Tuning a minibinder against a bacterial toxin

The starting design is a helical minibinder of 90 residues that rests mainly on its first and fourth helices. Its target is a bacterial toxin, or possibly one domain of it.

Target sequence: MKPFHWNPTKNQQLITQRGLSFDEIVQAIAQGQLLDVIEHPNTEQYSHQKIFIVKIKDYVYLVPFVENESEIFLKTIIPSRKMKKKYLGG

Starting binder sequence: DSRLRDLLDFYSGNKNLTEIDKEIKRMLRNFVERFLRAMREGKSKEEVKRILDEFRREVEEKKEKYKNPNLSRFLDLFLIVAEDVYDEYQ

Predicted complex (target, then binder):
Amino acid sequence: MKPFHWNPTKNQQLITQRGLSFDEIVQAIAQGQLLDVIEHPNTEQYSHQKIFIVKIKDYVYLVPFVENESEIFLKTIIPSRKMKKKYLGG
Amino acid sequence: DSRLRDLLDFYSGNKNLTEIDKEIKRMLRNFVERFLRAMREGKSKEEVKRILDEFRREVEEKKEKYKNPNLSRFLDLFLIVAEDVYDEYQ
């Protein structure tokens, strides 16, 4: 697994505003809670840009990221109740 | 609300967009601006829903026009997040 990185300022904003950190996302992925990976619409030009769909407790999160040869860079964390219904039935 | 702007920023990548990418970006940007402005201005939930319903029709039109599975999945995801934001509007 390539190492995960992120912007520390963005991480703090997410903690303050959305109650979740990139550290918690990485932990959830390591624990097998990655539900899906969604590709960018233009894969010929943006194949390195994707979205993790991650479960944490009773919620589902969209985590846009960029991947290169060396690392995975996490961009943001978007909580979604309707994605919870889509992926978890509920 | 930053969730929709985060997705818009992810989609654009701010680089060499194709003409189709530019068309989709314009549609998404126009929706986000109209949708969030109506909420800031305190418009009724019914008025905001009409903006969302118009966007849903536009999404279906683009899905049919381009028949691109990755684009369709992304547009559906964008719409799902928009519906989350709508449900949270008073």
């Amino acid at each position: 697994m390539k190492p995960f990185h992120w912007n520390p300022t963005k991480n703090q904003q997410l903690i303050t505003q959305r109650g979740l950190s990139f550290d918690e996302i990485v932990q959830a992925i390591a624990q097998g809670q990655l539900l899906d990976v969604i590709e960018h619409p233009n894969t010929e030009q943006y194949s390195h840009q994707k979205i993790f769909i991650v479960k944490i407790k009773d919620y589902v999160y969209l985590v846009p990221f960029v991947e290169n040869e060396s690392e995975i860079f996490l961009k943001t964390i978007i909580p979604s109740r309707k994605m919870k219904k889509k992926y978890l039935g509920g | 609300d930053s969730r929709l702007r985060d997705l818009l920023d992810f989609y654009s990548g701010n680089k060499n967009l194709t003409e189709i990418d530019k068309e989709i970006k314009r549609m998404l940007r126009n929706f986000v601006e109209r949708f969030l402005r109506a909420m800031r201005e305190g418009k009724s939930k019914e008025e905001v829903k009409r903006i969302l319903d118009e966007f849903r029709r536009e999404v279906e039109e683009k899905k049919e026009k381009y028949k691109n599975p990755n684009l369709s999945r992304f547009l559906d995801l964008f719409l799902i997040v928009a519906e989350d934001v709508y449900d949270e509007y008073q």

On helix 1, the binder's D6 forms salt bridges with target K10 and R18, while its F10 lies against target H40, Q49, K50, I51 and P64. Helix 4 runs from target P41, past I51 and L62, to the stretch from S80 to M83. All structures and outcomes here are computed, with binding predicted from a model's score for the interface and never measured. Each variant mutates the binder and is compared with the baseline, the best design so far.

D84E lengthens an aspartate on helix 4 that hydrogen-bonds to target S80 and the backbone of target K82. Computed binding goes down. The glutamate keeps the S80 bond and gains a salt bridge with target R81, but its backbone bond shifts to R81, and binder D6 loses its bridge to target K10. The shorter acid probably fits this site better.

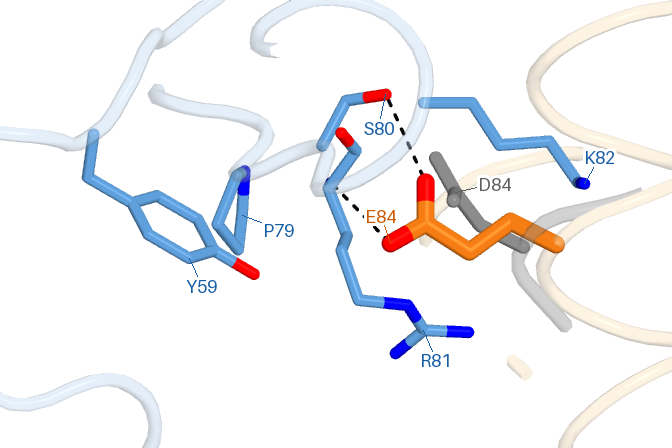
D84E beside target S80, R81 and K82, with the old side chain gray, the new one orange and target residues blue. In every panel, a dashed line is a polar contact in that particular model; some don't hold up in repeat predictions, and the text doesn't count them.

R3W/L77S changes an arginine resting on target I78 and a leucine resting on target L62. The pair is predicted to impair binding severely. W3 spreads over target R18, I78 and P79, while S77 only grazes the nearby nonpolar side chains. Either the bulky ring or a polar group in oily surroundings could be responsible.

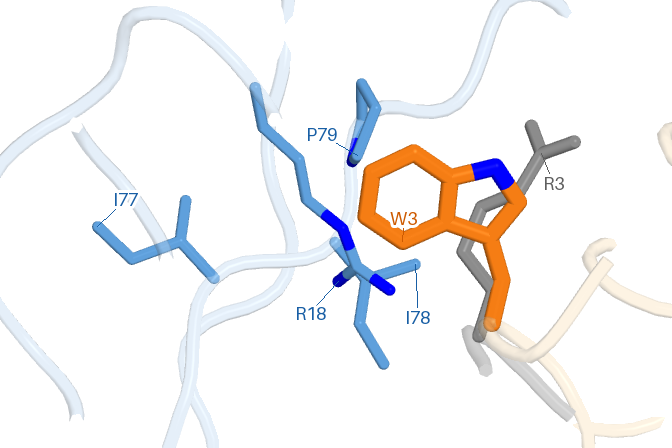
R3W with target R18, I78 and P79.

D84H puts a ring in place of the aspartate bonded to target S80 and K82. This variant is far inferior by the score, and the model cannot place it with confidence. Histidine is larger and lacks the negative charge, so this site plausibly favors a compact acid.

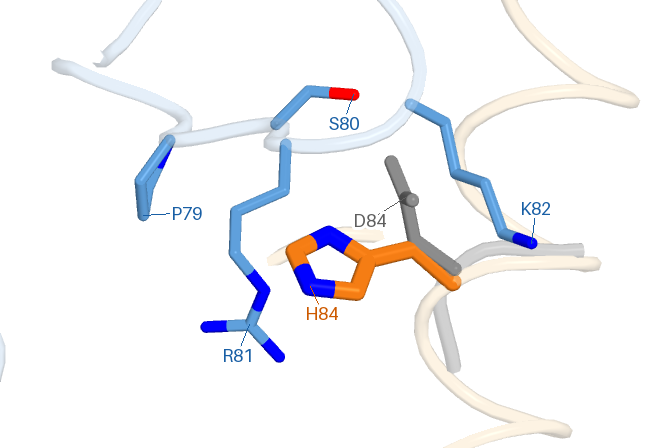
D84H with target S80, R81 and K82.

E83Q removes the charge from a glutamate lying against target K82. It is predicted to diminish binding. Glutamine makes the same contact, which suggests that attraction to the lysine matters even without a salt bridge.

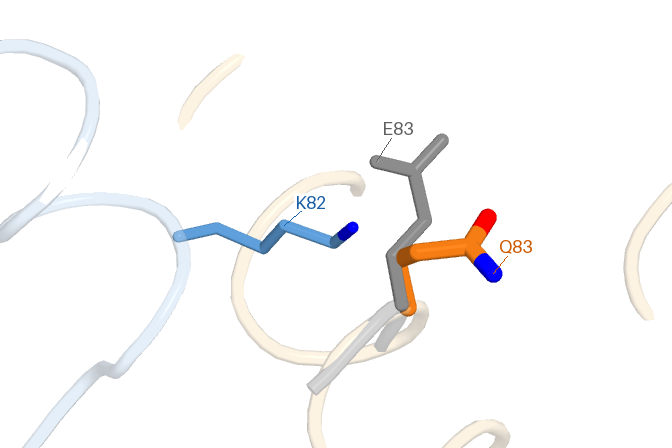
E83Q with target K82.

L7F enlarges a helix 1 leucine that touches target I78. Computed binding holds steady. The ring reaches target I51 and L62 as well, showing that extra contacts need not bring a predicted gain.

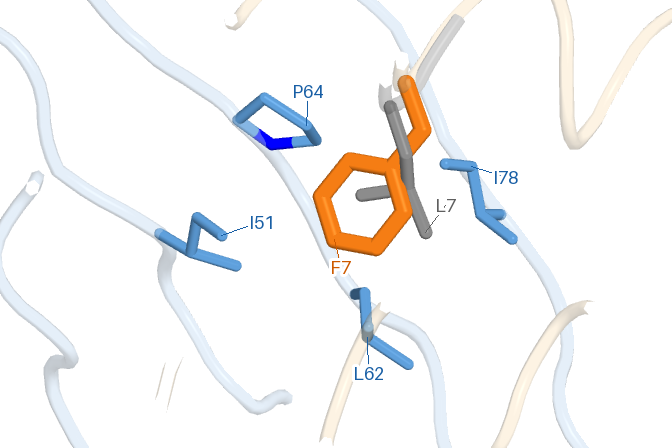
L7F with target I51, L62 and I78.

I80E puts an acid where isoleucine leans on target K82 and M83. The score is about the same. E80 hydrogen-bonds to target S80 and the backbone of R81 and K82, but binder D84 loses its own bond to S80. The two acids may simply be trading partners.

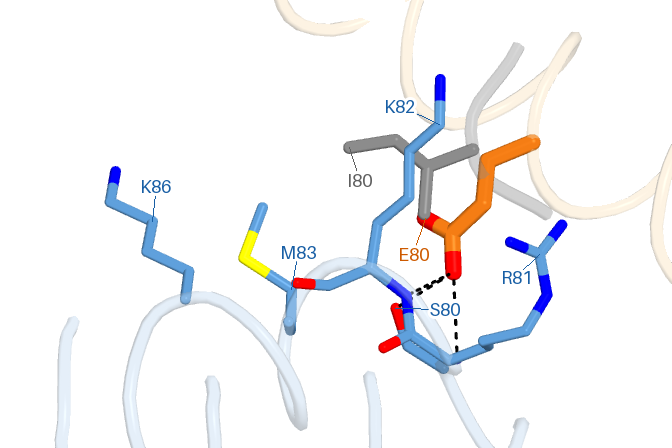
I80E with target S80, R81, K82 and M83.

I80V/E83D shortens that isoleucine and the glutamate beside target K82. Predicted binding is essentially unchanged. V80 touches only target M83, and D83 still meets K82, consistent with charge mattering more than length at binder position 83.

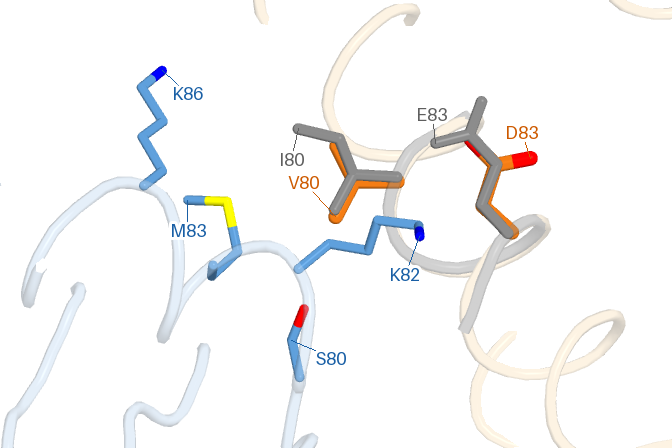
I80V/E83D with target K82 and M83.

D6L replaces the aspartate that bridges target K10 and R18 and hydrogen-bonds to target T76. The variant ties with the baseline. Leucine gives up those bonds but still sits against target T76 and I78. Nonpolar contact may compensate, and exposed salt bridges often contribute little because water competes for the charges.

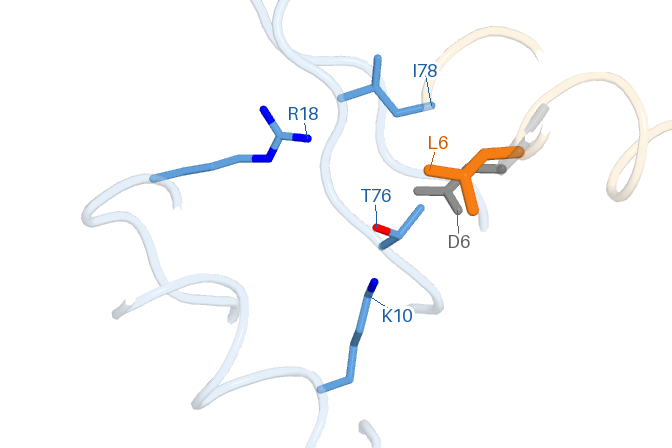
D6L with target K10, R18, T76 and I78.

D6E/I20M lengthens the same aspartate and changes a helix 2 isoleucine that has no lasting contact with the target. Together they are predicted to improve binding, and this becomes the baseline. E6 keeps both salt bridges and the T76 bond, while M20 reaches target P41. Binder F10, K15 and N16 also gain hydrogen bonds to target Q49, Y46 and Q45, respectively. Better reach at either position could explain the gain, as neither mutation is tested alone.

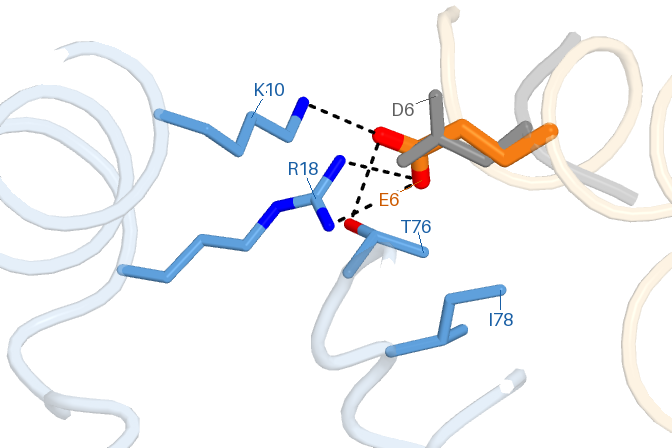
D6E with target K10, R18 and T76.

G13W adds a large side chain where glycine just brushes target Y46. Computed binding hardly moves. The tryptophan lies against target H40 and Y46 and hydrogen-bonds to H40, but binder F10 loses its backbone bond to target Q49, perhaps offsetting the new contacts.

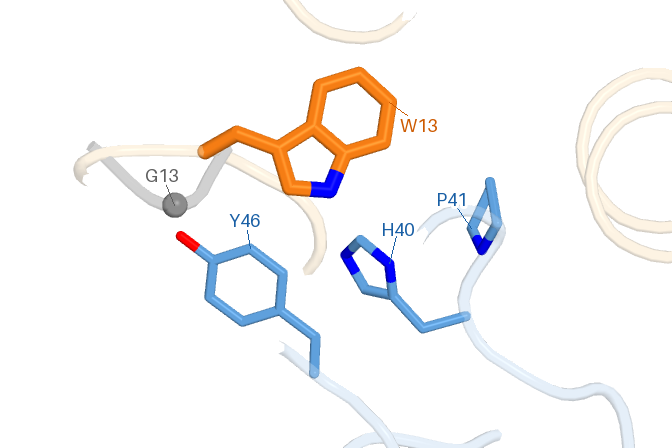
G13W with target H40 and Y46.

F10T shrinks the phenylalanine that spans target H40, Q49, K50, I51 and P64. The score stays roughly level. Threonine retains only P64, while binder R73 picks up target I38. The contacts do not readily explain why losing so much packing costs so little.

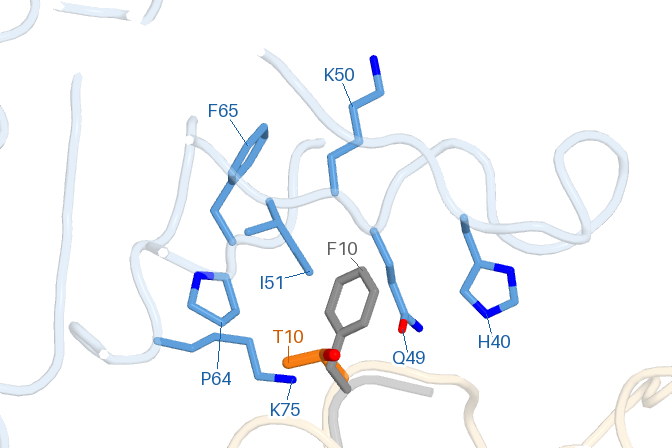
F10T with target H40, Q49, K50, I51 and P64.

E6D/F10Q restores aspartate next to target K10 and R18 and makes the same phenylalanine polar. Computed binding falls. D6 bridges only R18, while Q10 hydrogen-bonds to target K75 and the backbone of K50. The missing salt bridge or an amide against nonpolar target I51 and P64 may contribute, but the two effects cannot be separated.

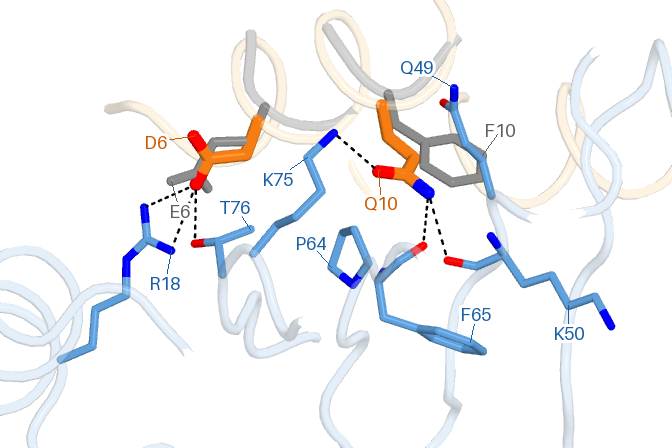
E6D/F10Q with target R18, K50, P64 and K75.

I80A trims the isoleucine on target K82 and M83 to a methyl group. It is predicted to boost binding greatly and joins D6E/I20M in the baseline. Alanine touches only M83, while binder R73 and V81 gain contacts with target I38 and I78, respectively. A small, helix-favoring residue may let helix 4 settle better. Valine and glutamate, which brought no gain on the earlier baseline, may still be too large, though the contacts alone do not account for so big an effect.

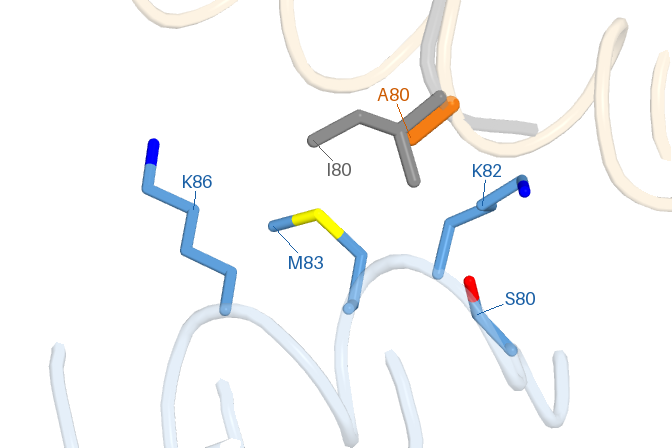
I80A with target K82 and M83.

L77W enlarges a leucine now nestled among target I51, L62 and M83. Computed binding drops sharply. Tryptophan touches target I38, I53, V60, L62, M83 and Y87, but binder F74 loses target P41. The ring probably wedges helix 4 out of position.

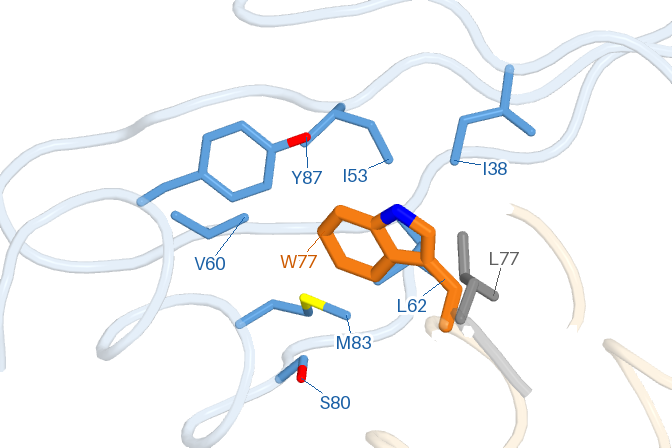
L77W with target I38, I53, V60, L62, M83 and Y87.

K15G/N16P alters two loop residues, a lysine with no stable contact in this baseline and an asparagine that skims target Y46. The result is comparable by the score. Both new residues hydrogen-bond to Y46 through their backbones, and any benefit may be balanced by the altered shape of the loop.

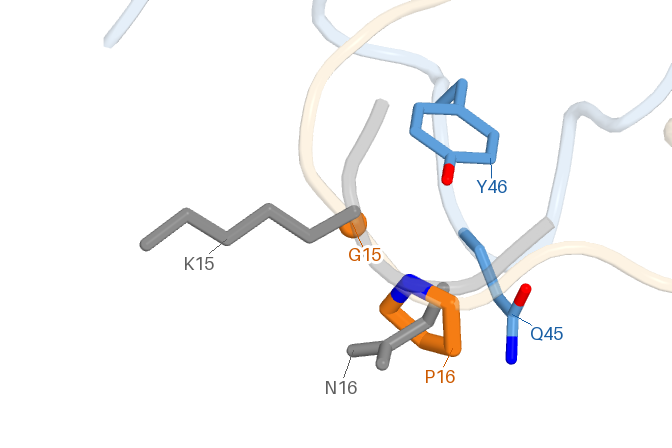
K15G/N16P with target Q45 and Y46.

Y11L replaces a tyrosine resting on target H40 and P41. Predicted binding stays about where it was. Leucine covers the same two residues, so an aromatic ring seems unnecessary here.

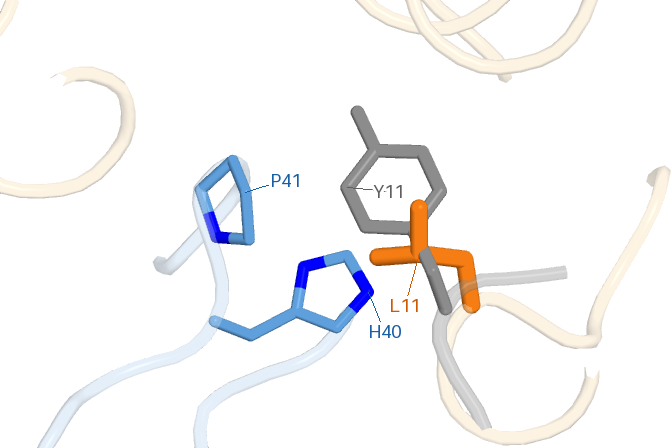
Y11L with target H40 and P41.

T18N changes a loop threonine that lightly touches target N42. The score shows no clear difference. Asparagine is just as peripheral, which probably explains the indifference.

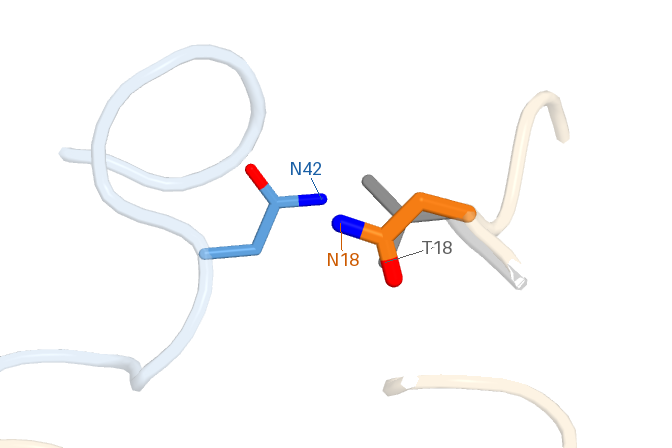
T18N with target N42.

T18N/L77A pairs that loop mutation with shortening the leucine among target I51, L62 and M83. Computed binding is little changed. N18 stays at the edge, and A77 keeps only M83. Since T18N alone is neutral, binder position 77 appears to tolerate a small nonpolar residue. The earlier R3W/L77S loss is therefore unlikely to reflect the missing leucine bulk alone.

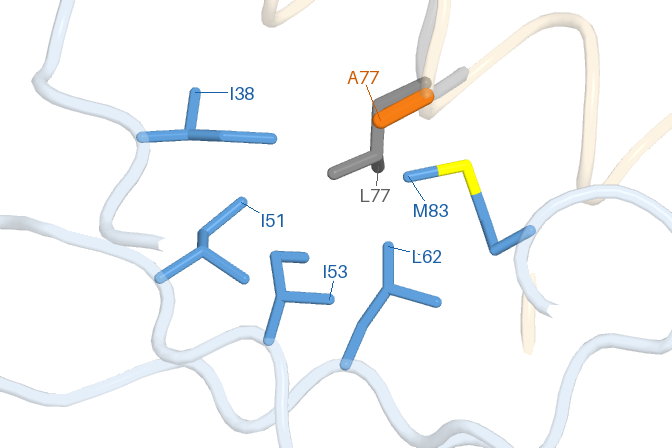
L77A with target I51, L62 and M83.

The best design overall is D6E/I20M/I80A, which is far superior to the start by the score and has a confidently modelled interface.

Final binder sequence: DSRLRELLDFYSGNKNLTEMDKEIKRMLRNFVERFLRAMREGKSKEEVKRILDEFRREVEEKKEKYKNPNLSRFLDLFLAVAEDVYDEYQ

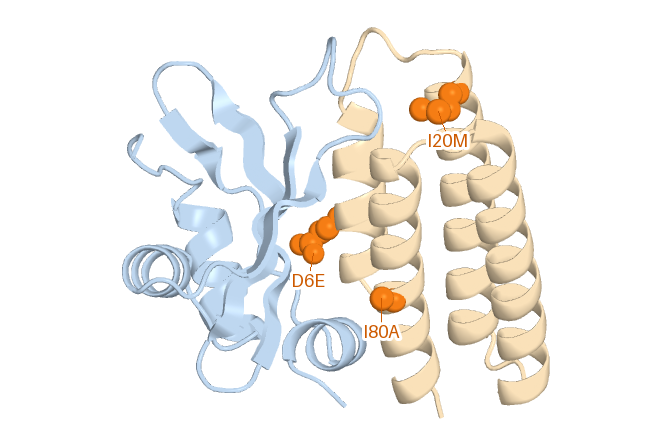
The final complex, with the target pale blue, the binder pale orange and the side chains that differ from the start as orange spheres.

The predictions favor a binder whose fourth helix fits closely and offers acids to the target's basic R81 and K82. Binder position 84 prefers aspartate, bonded to target S80 and the adjoining backbone, and position 83 prefers a negative charge. Position 80 does best as alanine against target M83. Position 77 accepts leucine or alanine, beside F74 on target P41 and I51.

On helix 1, the favored design has glutamate at position 6 facing target K10 and R18, introduced together with methionine at position 20 on helix 2. Binder positions 7, 10 and 11 cover target I78, I51, P64, H40 and P41 with nonpolar or aromatic side chains, but tolerate substitution, as do the loop positions tested. The predictions argue against larger residues at 84, glutamine at 83, tryptophan at 77, and the combinations R3W/L77S and E6D/F10Q. On this surface, fit and well-placed charge appear to matter more than added contacts.